# Nanobody Edits Against a DUF5348 Domain-Containing Protein

Target, a DUF5348 domain-containing protein from Candidatus Hakubella thermalkaliphila: MMREGVLRYDADLDRWCYDEGDARESLYCGEVIAVRITDHFLWGRVEMDRRRDWYCIFRGKNETVVTLRKGNWYPARMKD

Starting nanobody, numbered sequentially along the chain: EVQLVESGGGLVQAGGSLRLSCVASGIITDDNVMAWYRQPPGNERDWVATIYKRRTYYADSVKGRFTVSRDNAKNTLYLQMNSLEPEDTATYYCWDQSRNIWGQGTLVTVSS

Predicted structure:
């Protein structure tokens, strides 16, 4: 079943979370998530680098890497 | 060029209620992520509440007391604030993430 929520930065935890309003889950590197950066959802995985910057790496022929901006809330979907 | 205008702020006694409005000069849809932030005097701007589609999100300090909603037909975002406390005193700002625009703010003062 497809869950719907947002991918957002939790400053208290210093970590990106998947948040459905009534439930919030910290994300770990490698977790698969669909994220809407501009106008449609794309499937990818979340990753963190050594400087603790977080990215979404989208599937495709040439993996697209988008830096997650702490002030942004990204519409997101996860599978159960 | 879209603008956001907040209103409804004022002076209220602790325990009271206020309803803030944020009117957009352009179209709001359910796909827009919109939020309320507040800036207490002498402090940084803090997140209060966010709305996306039918989902609402709240800072722990306001859960159960504040309700965010929107009326897309009126291009308006609302914040219903109940059981107000002096710590809620701040300038409240409306934010439209897709356009990355902020309103000018509306001052809420809660007296003990």
């Amino acid at each position: 079943m497809m869950r719907e929520g947002v991918l957002r930065y939790d400053a208290d935890l210093d970590r990106w979370c998947y948040d459905e309003g009534d439930a919030r889950e910290s994300l770990y590197c490698g977790e698969v998530i669909a994220v809407r950066i501009t106008d449609h959802f794309l499937w990818g995985r979340v990753e963190m680098d050594r400087r603790r910057d977080w990215y979404c790496i989208f599937r495709g022929k040439n993996e697209t890497v988008v830096t997650l901006r702490k002030g942004n809330w990204y519409p997101a979907r996860m599978k159960d | 060029e879209v603008q956001l205008v907040e209103s409804g702020g004022g002076l209220v006694q602790a325990g009271g209620s206020l309803r803030l409005s944020c009117v957009a000069s352009g179209i709001i849809t359910d796909d827009n992520v919109m939020a309320w932030y507040r800036q207490p005097p002498g402090n940084e701007r803090d997140w209060v509440a966010t709305i996306y589609k039918r989902r609402t999100y709240y800072a722990d300090s306001v859960k159960g007391r504040f309700t965010v909603s929107r009326d897309n037909a009126k291009n308006t975002l609302y914040l219903q604030m109940n059981s107000l406390e002096p710590e809620d005193t701040a300038t409240y700002y409306c934010w439209d993430q897709s356009r990355n625009i902020w309103g000018q703010g509306t001052l809420v003062t809660v007296s003990s």

Every structure here is a computed model, and every verdict on binding comes from a predicted interface score, not from a measurement.

## T50D and Y52H

Q: Two binder residues in CDR2 change together: T50 becomes aspartate and Y52 becomes histidine. How does this candidate compare with the incumbent, the starting design?

A: The pair is predicted to be strongly damaging, and the incumbent stays. In the starting design, T50 packs on the target's W73, while Y52 packs on V6 and P75. The model finds no trustworthy placement for either replacement. A likely reason is that a charge at 50 and a smaller, more polar ring at 52 both suit this greasy surface poorly, but the pair cannot say which edit matters more.

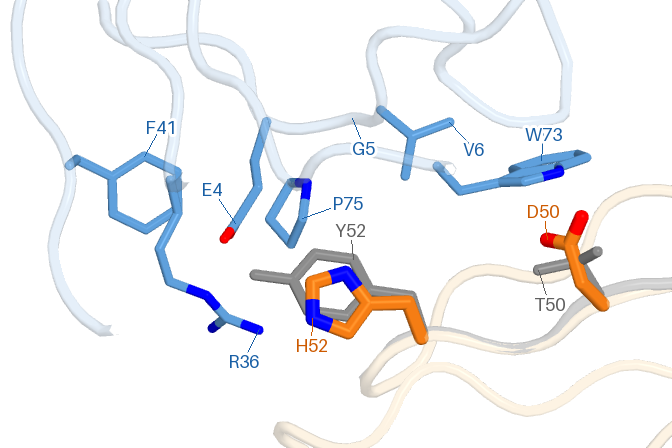
Y52H and T50D laid onto the earlier design's pose, near target residues V6, W73 and P75, with the old side chains gray, the new ones orange and the target's residues blue. Each close-up shows one of several predicted models, with close polar atoms joined by dashes; the discussion ignores those that don't recur across predictions.

## Y52Q and Y57L

Q: Now two CDR2 tyrosines change at once, Y52 to glutamine and Y57 to leucine. Can the interface do without both aromatic rings?

A: This candidate ranks far worse, so the starting design remains the incumbent. Y57 is the busier of the two: it packs on V6, D19, E20, G21 and W73 of the target, and its side chain hydrogen-bonds to the backbone of D19. Y52 covers V6 and P75. With both replaced, no reliable pose emerges. Leucine is greasy but cannot hydrogen-bond, and glutamine is polar but has no ring, so each probably gives up part of what tyrosine offers.

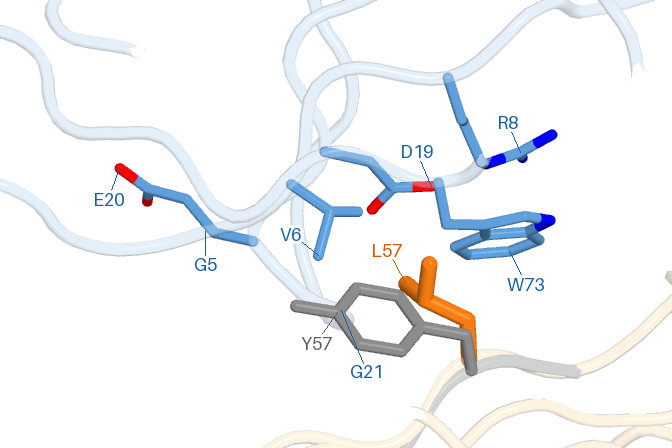
Y57L laid onto the earlier design's pose, with target residues V6, D19, E20, G21 and W73.

## K53R

Q: K53, also in CDR2, becomes arginine, which keeps the positive charge on a bulkier side chain. Does the swap matter?

A: It is predicted to be tolerated, ranking about level with the incumbent, which is kept. K53 packs on the target's E4. In the model R53 instead sits close to R36 and R77, two target residues of like charge. Keeping a positive charge near E4 may offset that crowding, though the contacts alone do not settle why the balance comes out even.

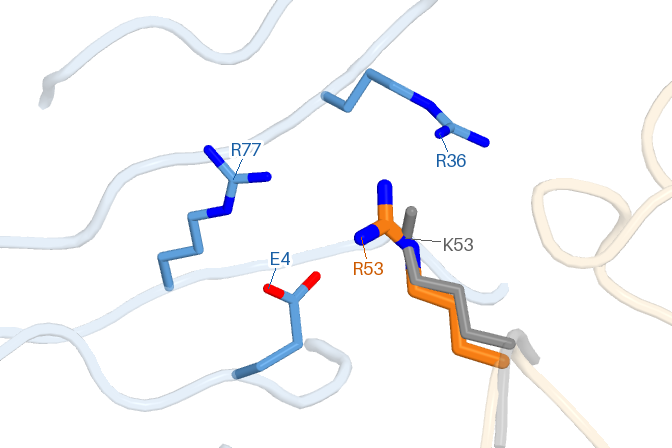
K53R beside target residues E4, R36 and R77.

## D31E and V33R

Q: Two CDR1 residues change here: D31 becomes glutamate, one carbon longer, and V33 becomes arginine. What happens to this edge of the interface?

A: The candidate is predicted to be strongly damaging, and the incumbent does not move. D31 makes a salt bridge with the target's R36 as well as a hydrogen bond through its own backbone, while V33 packs on W73 and P75. Neither new residue is placed with confidence. Putting a long, charged side chain where a small greasy one sat is the more drastic change and the likelier culprit, but the two edits are not separated.

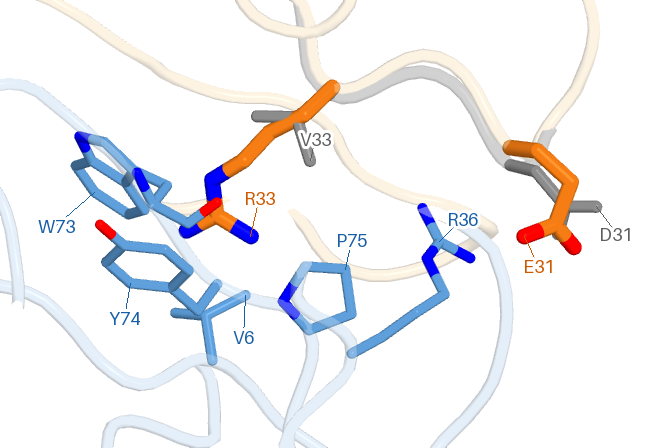
V33R and D31E laid onto the earlier design's pose, with target residues R36, W73, Y74 and P75.

## T50I and R55V

Q: Two CDR2 residues become greasy: T50 turns into isoleucine and R55 into valine. Can the interface spare the arginine's polar contacts?

A: Apparently so, since the pair is predicted to be tolerated; with no clear gain, the starting design stays the incumbent. I50 still packs on W73, as T50 did. R55 had packed on E20 and hydrogen-bonded to the backbone of E4 and E20, whereas V55 only grazes E20 and G21. The arginine's bonds may therefore be worth little here, unless I50 is quietly making up for their loss.

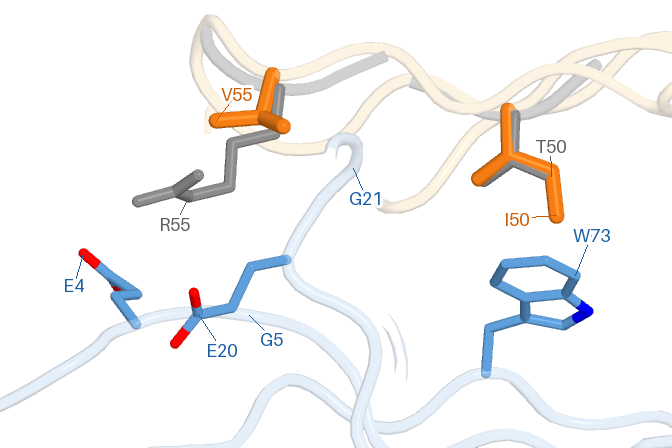
R55V and T50I near target residues E4, E20, G21 and W73.

## R55I and Q97S

Q: R55 in CDR2 becomes isoleucine, and Q97 in CDR3 shrinks to serine. Does trimming polar reach at both sites help or hurt?

A: The pair is predicted to be advantageous, and the candidate becomes the new incumbent, carrying both edits forward. I55 makes only glancing contact with E4, G5, E20 and G21. S97 keeps the side-chain hydrogen bond to the backbone of W73 but loses Q97's packing on N72 and W73. Elsewhere, the binder's Y52 now also packs on E4 and G5, and its W95 packs on W73. The smaller serine may leave W95 more room, though the gain belongs to the pair.

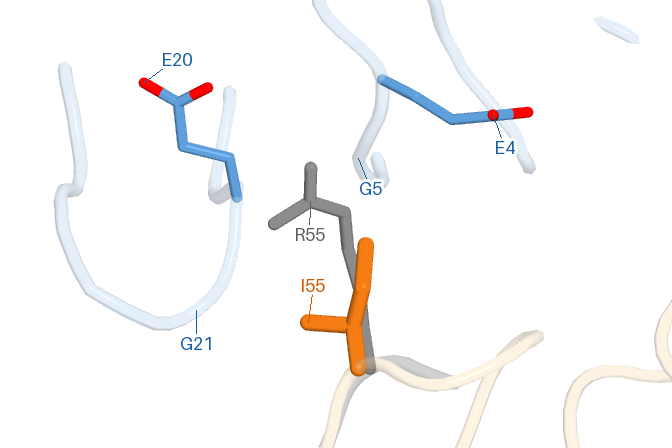
R55I near target residues E4, G5, E20 and G21.

## Y52L and S97P

Q: From this new incumbent, Y52 becomes leucine and S97 becomes proline. Will greasy side chains serve at these two positions?

A: No; the candidate ranks far worse and is dropped. In the incumbent, Y52 hydrogen-bonds to E4 and packs on E4, G5, V6 and P75, while the side chain of S97 hydrogen-bonds to the backbone of W73. The model cannot place either substitute dependably. Neither leucine nor proline has a side chain able to hydrogen-bond, which plausibly hurts at both sites, in unknown proportion.

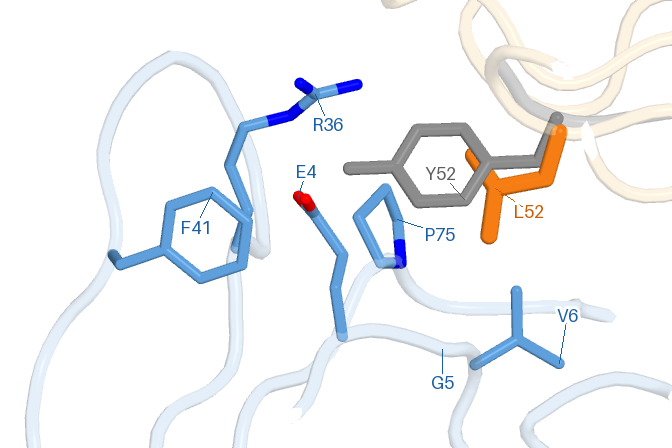
Y52L laid onto the earlier design's pose, with target residues E4, G5, V6 and P75.

## T56A and Y57Q

Q: Two neighbors in CDR2 change: T56 becomes alanine and Y57 becomes glutamine. Can a polar chain without a ring replace the tyrosine?

A: The prediction is strongly damaging, and the incumbent holds. T56 merely brushes G21, so it has little to lose. Y57 has much more at stake, with its packing on V6, D19, E20, G21 and W73 and its hydrogen bond to the backbone of D19. No convincing pose survives the change. The lost ring is the more probable cause, although T56A was not tested alone.

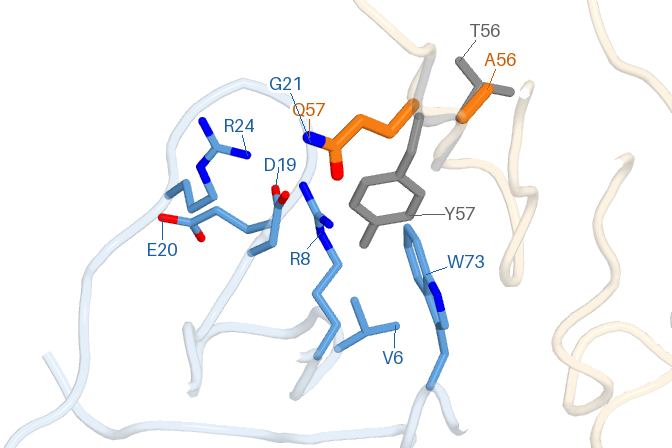
Y57Q and T56A laid onto the earlier design's pose, with target residues V6, D19, E20, G21 and W73.

## Y57V and S97D

Q: Y57 in CDR2 becomes valine, and S97 in CDR3 becomes aspartate. Is a small greasy residue at 57, paired with a charge at 97, acceptable?

A: This candidate ranks worse, and the incumbent is retained. V57 still packs on D19 and W73 but loses V6, E20, G21 and the hydrogen bond. D97 hardly meets W73 and no longer bonds to its backbone. The binder's I55 gains packing on E4, G5 and E20, yet Y52 gives up its hydrogen bond to E4 and its packing on G5. Valine is probably too small to cover what tyrosine covers, but the two edits share the blame.

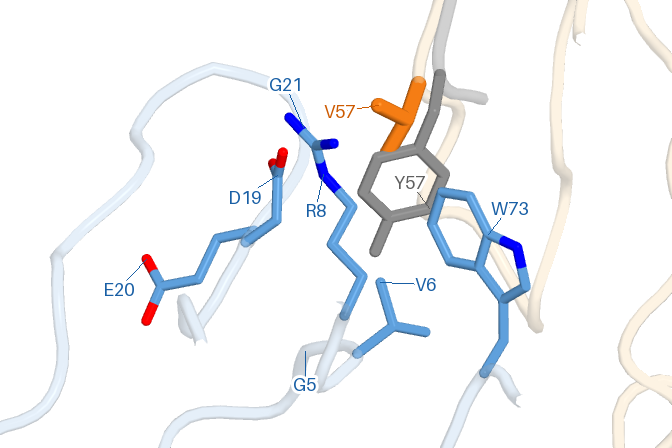
Y57V near target residues V6, D19, E20, G21 and W73.

## V33I

Q: V33 in CDR1 gains a single carbon to become isoleucine. Can so small an edit register?

A: It can: the edit is predicted to be advantageous, and the candidate takes over as the incumbent. V33 packs only on P75 in the previous incumbent, while I33 packs on W73, Y74 and P75. The slightly larger greasy side chain probably fills this hydrophobic patch more fully.

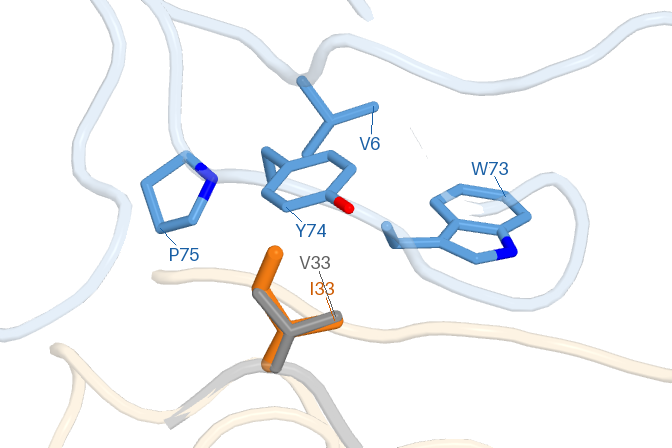
V33I near target residues V6, W73, Y74 and P75.

## D31Y

Q: D31 in CDR1 swaps its negative charge for the aromatic ring of tyrosine. Is that a fair trade beside the target's arginines?

A: The candidate ranks better and becomes the incumbent, so Y31 is carried forward. D31 had offered R36 a hydrogen bond from its backbone. Y31 packs on R36 and F41 and hydrogen-bonds to R77. A broad ring that can also hydrogen-bond seems to suit this mix of aromatic and arginine side chains better than a short acid does.

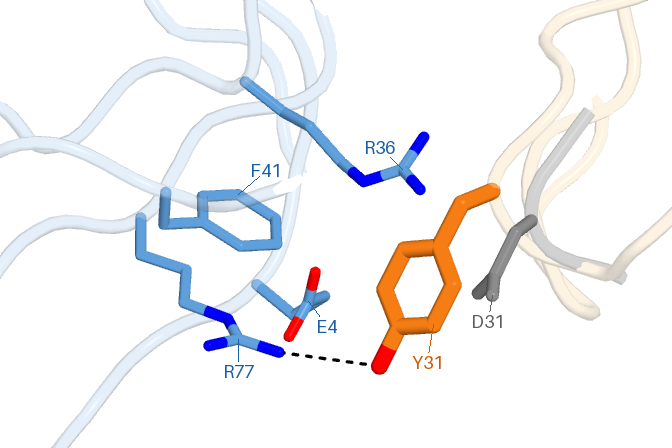
D31Y near target residues E4, R36, F41 and R77.

## N100D

Q: N100 in CDR3 has no steady contact with the target. Does giving it a negative charge, as aspartate, recruit a new partner?

A: It does in the model, yet the edit is merely predicted to be tolerated, and the incumbent stays. D100 forms a salt bridge with the target's R69, a pairing of opposite charges that might have been expected to help. The contacts do not explain why the ranking hardly moves.

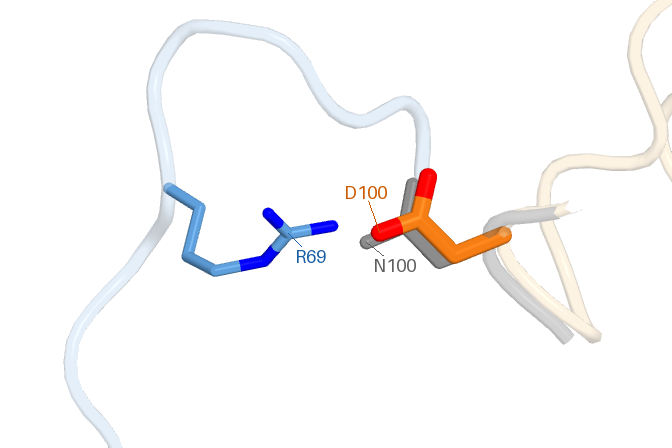
N100D near target residue R69.

## Y52H and Y57R

Q: Both CDR2 tyrosines change again, Y52 to histidine and Y57 to arginine. Could positive charge find a use near the acidic D19 and E20?

A: The prediction is strongly damaging, leaving the incumbent in place. At stake are Y52's contacts with E4, G5, V6 and P75, and Y57's with V6, D19, E20, G21 and W73. Neither newcomer settles into a believable position. Nearby acids do not seem to make up for the lost tyrosines, though this pair does not show which loss costs more.

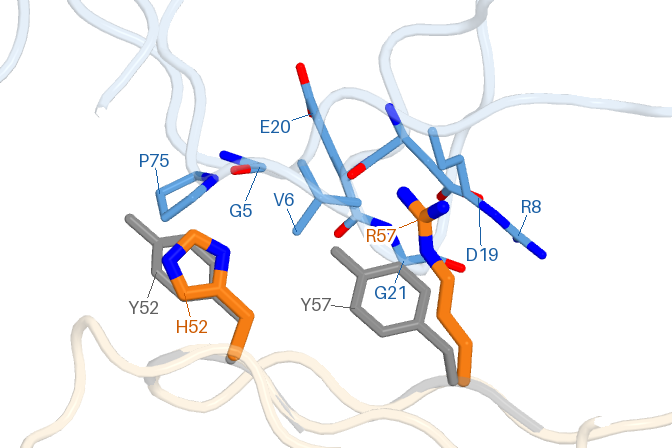
Y57R and Y52H laid onto the earlier design's pose, with target residues V6, D19, E20, G21 and P75.

## Y57R

Q: Here Y57 alone becomes arginine, with Y52 left intact. How much depends on this one residue?

A: A great deal, it appears: the single edit ranks far worse, and the incumbent is unchanged. Y57's packing and its hydrogen bond to the backbone of D19 give way to an arginine with no dependable pose. Arginine is long and can hydrogen-bond, so the missing aromatic ring is the likeliest reason.

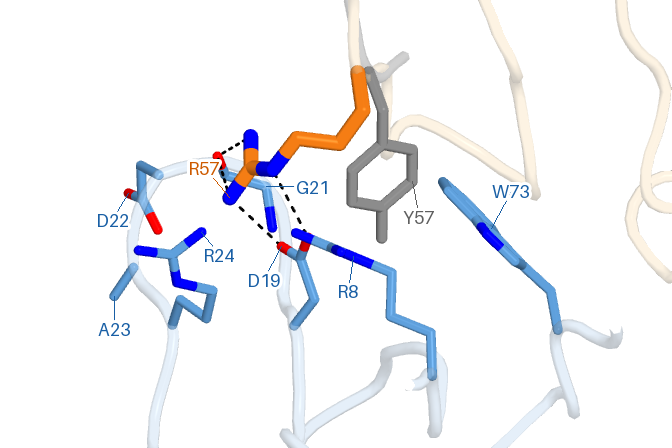
Y57R near target residues R8, D19, G21 and W73.

## Y31N

Q: Y31 in CDR1 becomes asparagine, which is polar but smaller and has no ring. Is polarity enough at this site?

A: The candidate ranks worse, so Y31 stays in the incumbent. The packing on R36 and F41 disappears along with the hydrogen bond to R77, leaving one bond from N31's backbone to R36. The binder's K53 also loses its salt bridge with E4. Asparagine probably offers too little surface to stand in for the ring.

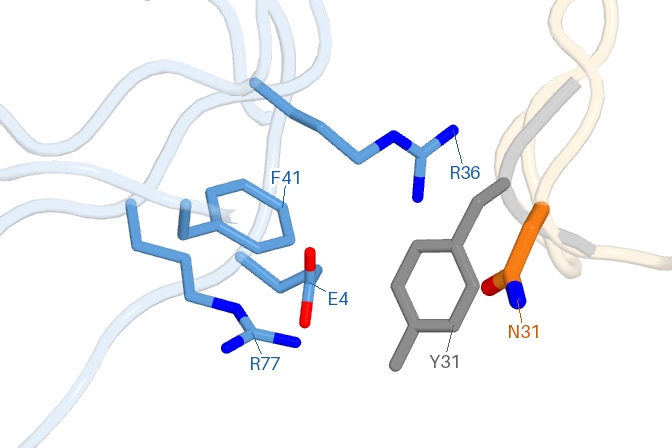
Y31N near target residues E4, R36, F41 and R77.

## Y52R

Q: Y52 in CDR2 becomes arginine, with nothing else altered. Might a positive charge suit a spot next to E4?

A: The edit is predicted to be strongly damaging, and the incumbent keeps its tyrosine. Y52 both hydrogen-bonds to E4 and packs on E4, G5, V6 and P75; R52 has no pose worth trusting. Attraction to E4 apparently cannot replace an aromatic ring resting on V6 and P75.

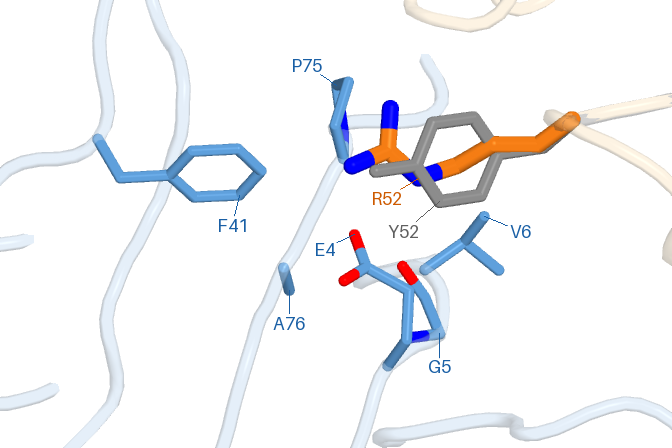
Y52R laid onto the earlier design's pose, with target residues E4, G5, V6 and P75.

## W95H

Q: W95 in CDR3 becomes histidine, a smaller and more polar ring. Will any aromatic residue do?

A: Not this one: the candidate ranks worse, and the incumbent stands. W95 packs on N72 and W73, while H95 keeps no lasting contact with the target. The neighboring S97 also loses its hydrogen bond to N72. Histidine is probably too small and too polar to match tryptophan's hold on this loop.

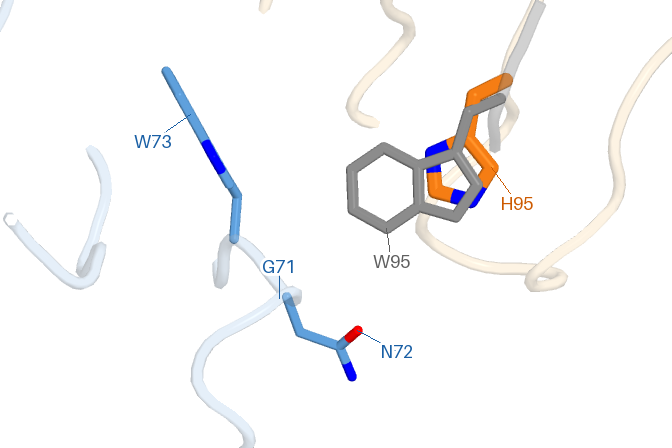
W95H near target residues G71, N72 and W73.

## S97L

Q: S97 in CDR3 becomes leucine, exchanging a small polar side chain for a larger greasy one. Does extra bulk beside W73 pay off?

A: It ranks worse, so S97 remains in the incumbent. L97 does pack on W73, but the serine's hydrogen bonds to N72 and to the backbone of W73 are gone. The binder's W95 also loses its packing on both residues. The bulkier leucine may be crowding W95 out.

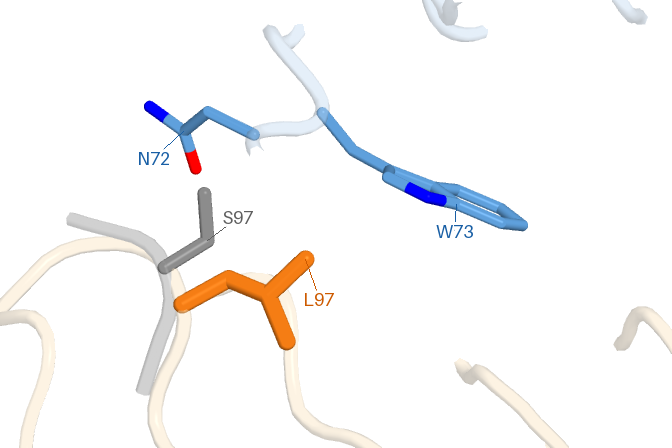
S97L near target residues N72 and W73.

## T50E

Q: T50 in CDR2 becomes glutamate, placing a negative charge against the target's W73. Can the site accept it?

A: The edit is predicted to be strongly damaging, and the incumbent survives. T50 packs on W73, whereas E50 has no position the model supports. A charged side chain pressed toward a large aromatic one is a plausible mismatch.

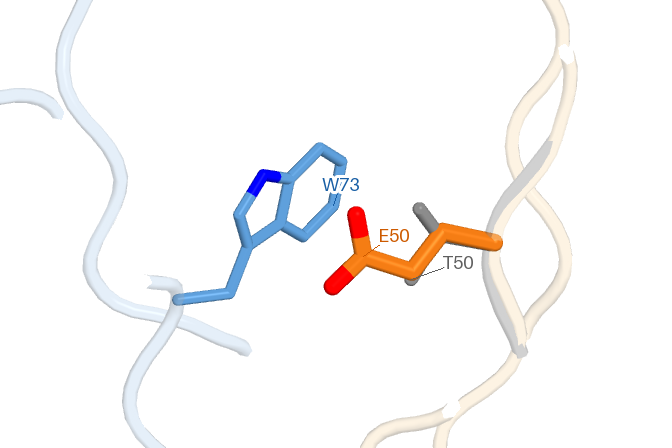
T50E laid onto the earlier design's pose, with target residue W73.

## The Best Design

The overall best is the incumbent that carries R55I, Q97S, V33I and D31Y. It ranks far better than the starting design, and its predicted interface is held with moderate confidence.

Best design: EVQLVESGGGLVQAGGSLRLSCVASGIITDYNIMAWYRQPPGNERDWVATIYKRITYYADSVKGRFTVSRDNAKNTLYLQMNSLEPEDTATYYCWDSSRNIWGQGTLVTVSS

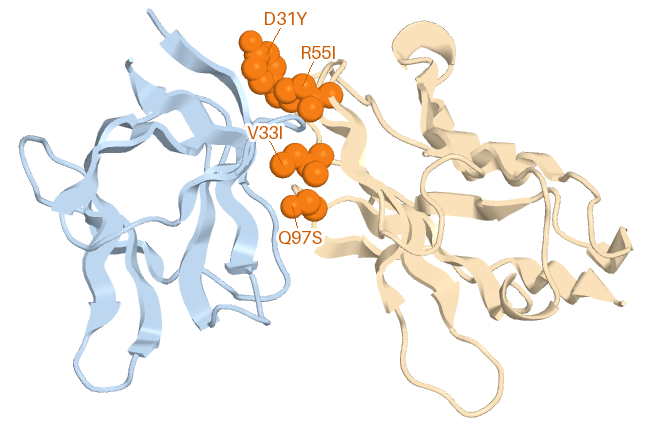
The whole final complex, with the target pale blue, the binder pale orange and the side chains that differ from the start shown as orange spheres.

## What This Target Wants from a Binder

The predictions favor an aromatic, mostly uncharged face laid against the target's V6, W73 and P75, with a few polar contacts around it.

Binder positions 52 and 57 appear to carry the most weight, and both favor tyrosine. Arginine alone is strongly damaging at either one. Every other replacement also ranks worse, though always alongside a second edit. Position 95 favors tryptophan over histidine.

In CDR1, position 33 favors a greasy, branched side chain, with isoleucine ahead of valine; arginine there failed only in company with D31E. Position 31 favors tyrosine over both aspartate and asparagine.

Position 50 should stay uncharged: glutamate alone is strongly damaging, while isoleucine is tolerated together with R55V. Position 97 favors a small polar residue. Leucine alone ranks worse, and serine's advantage over glutamine was seen only alongside R55I.

Some sites are more forgiving. Position 53 accepts lysine or arginine, and position 55 can apparently go without its arginine, although it was never tested alone. A new salt bridge at position 100 brings no clear gain, a reminder that an added contact is not always a predicted improvement.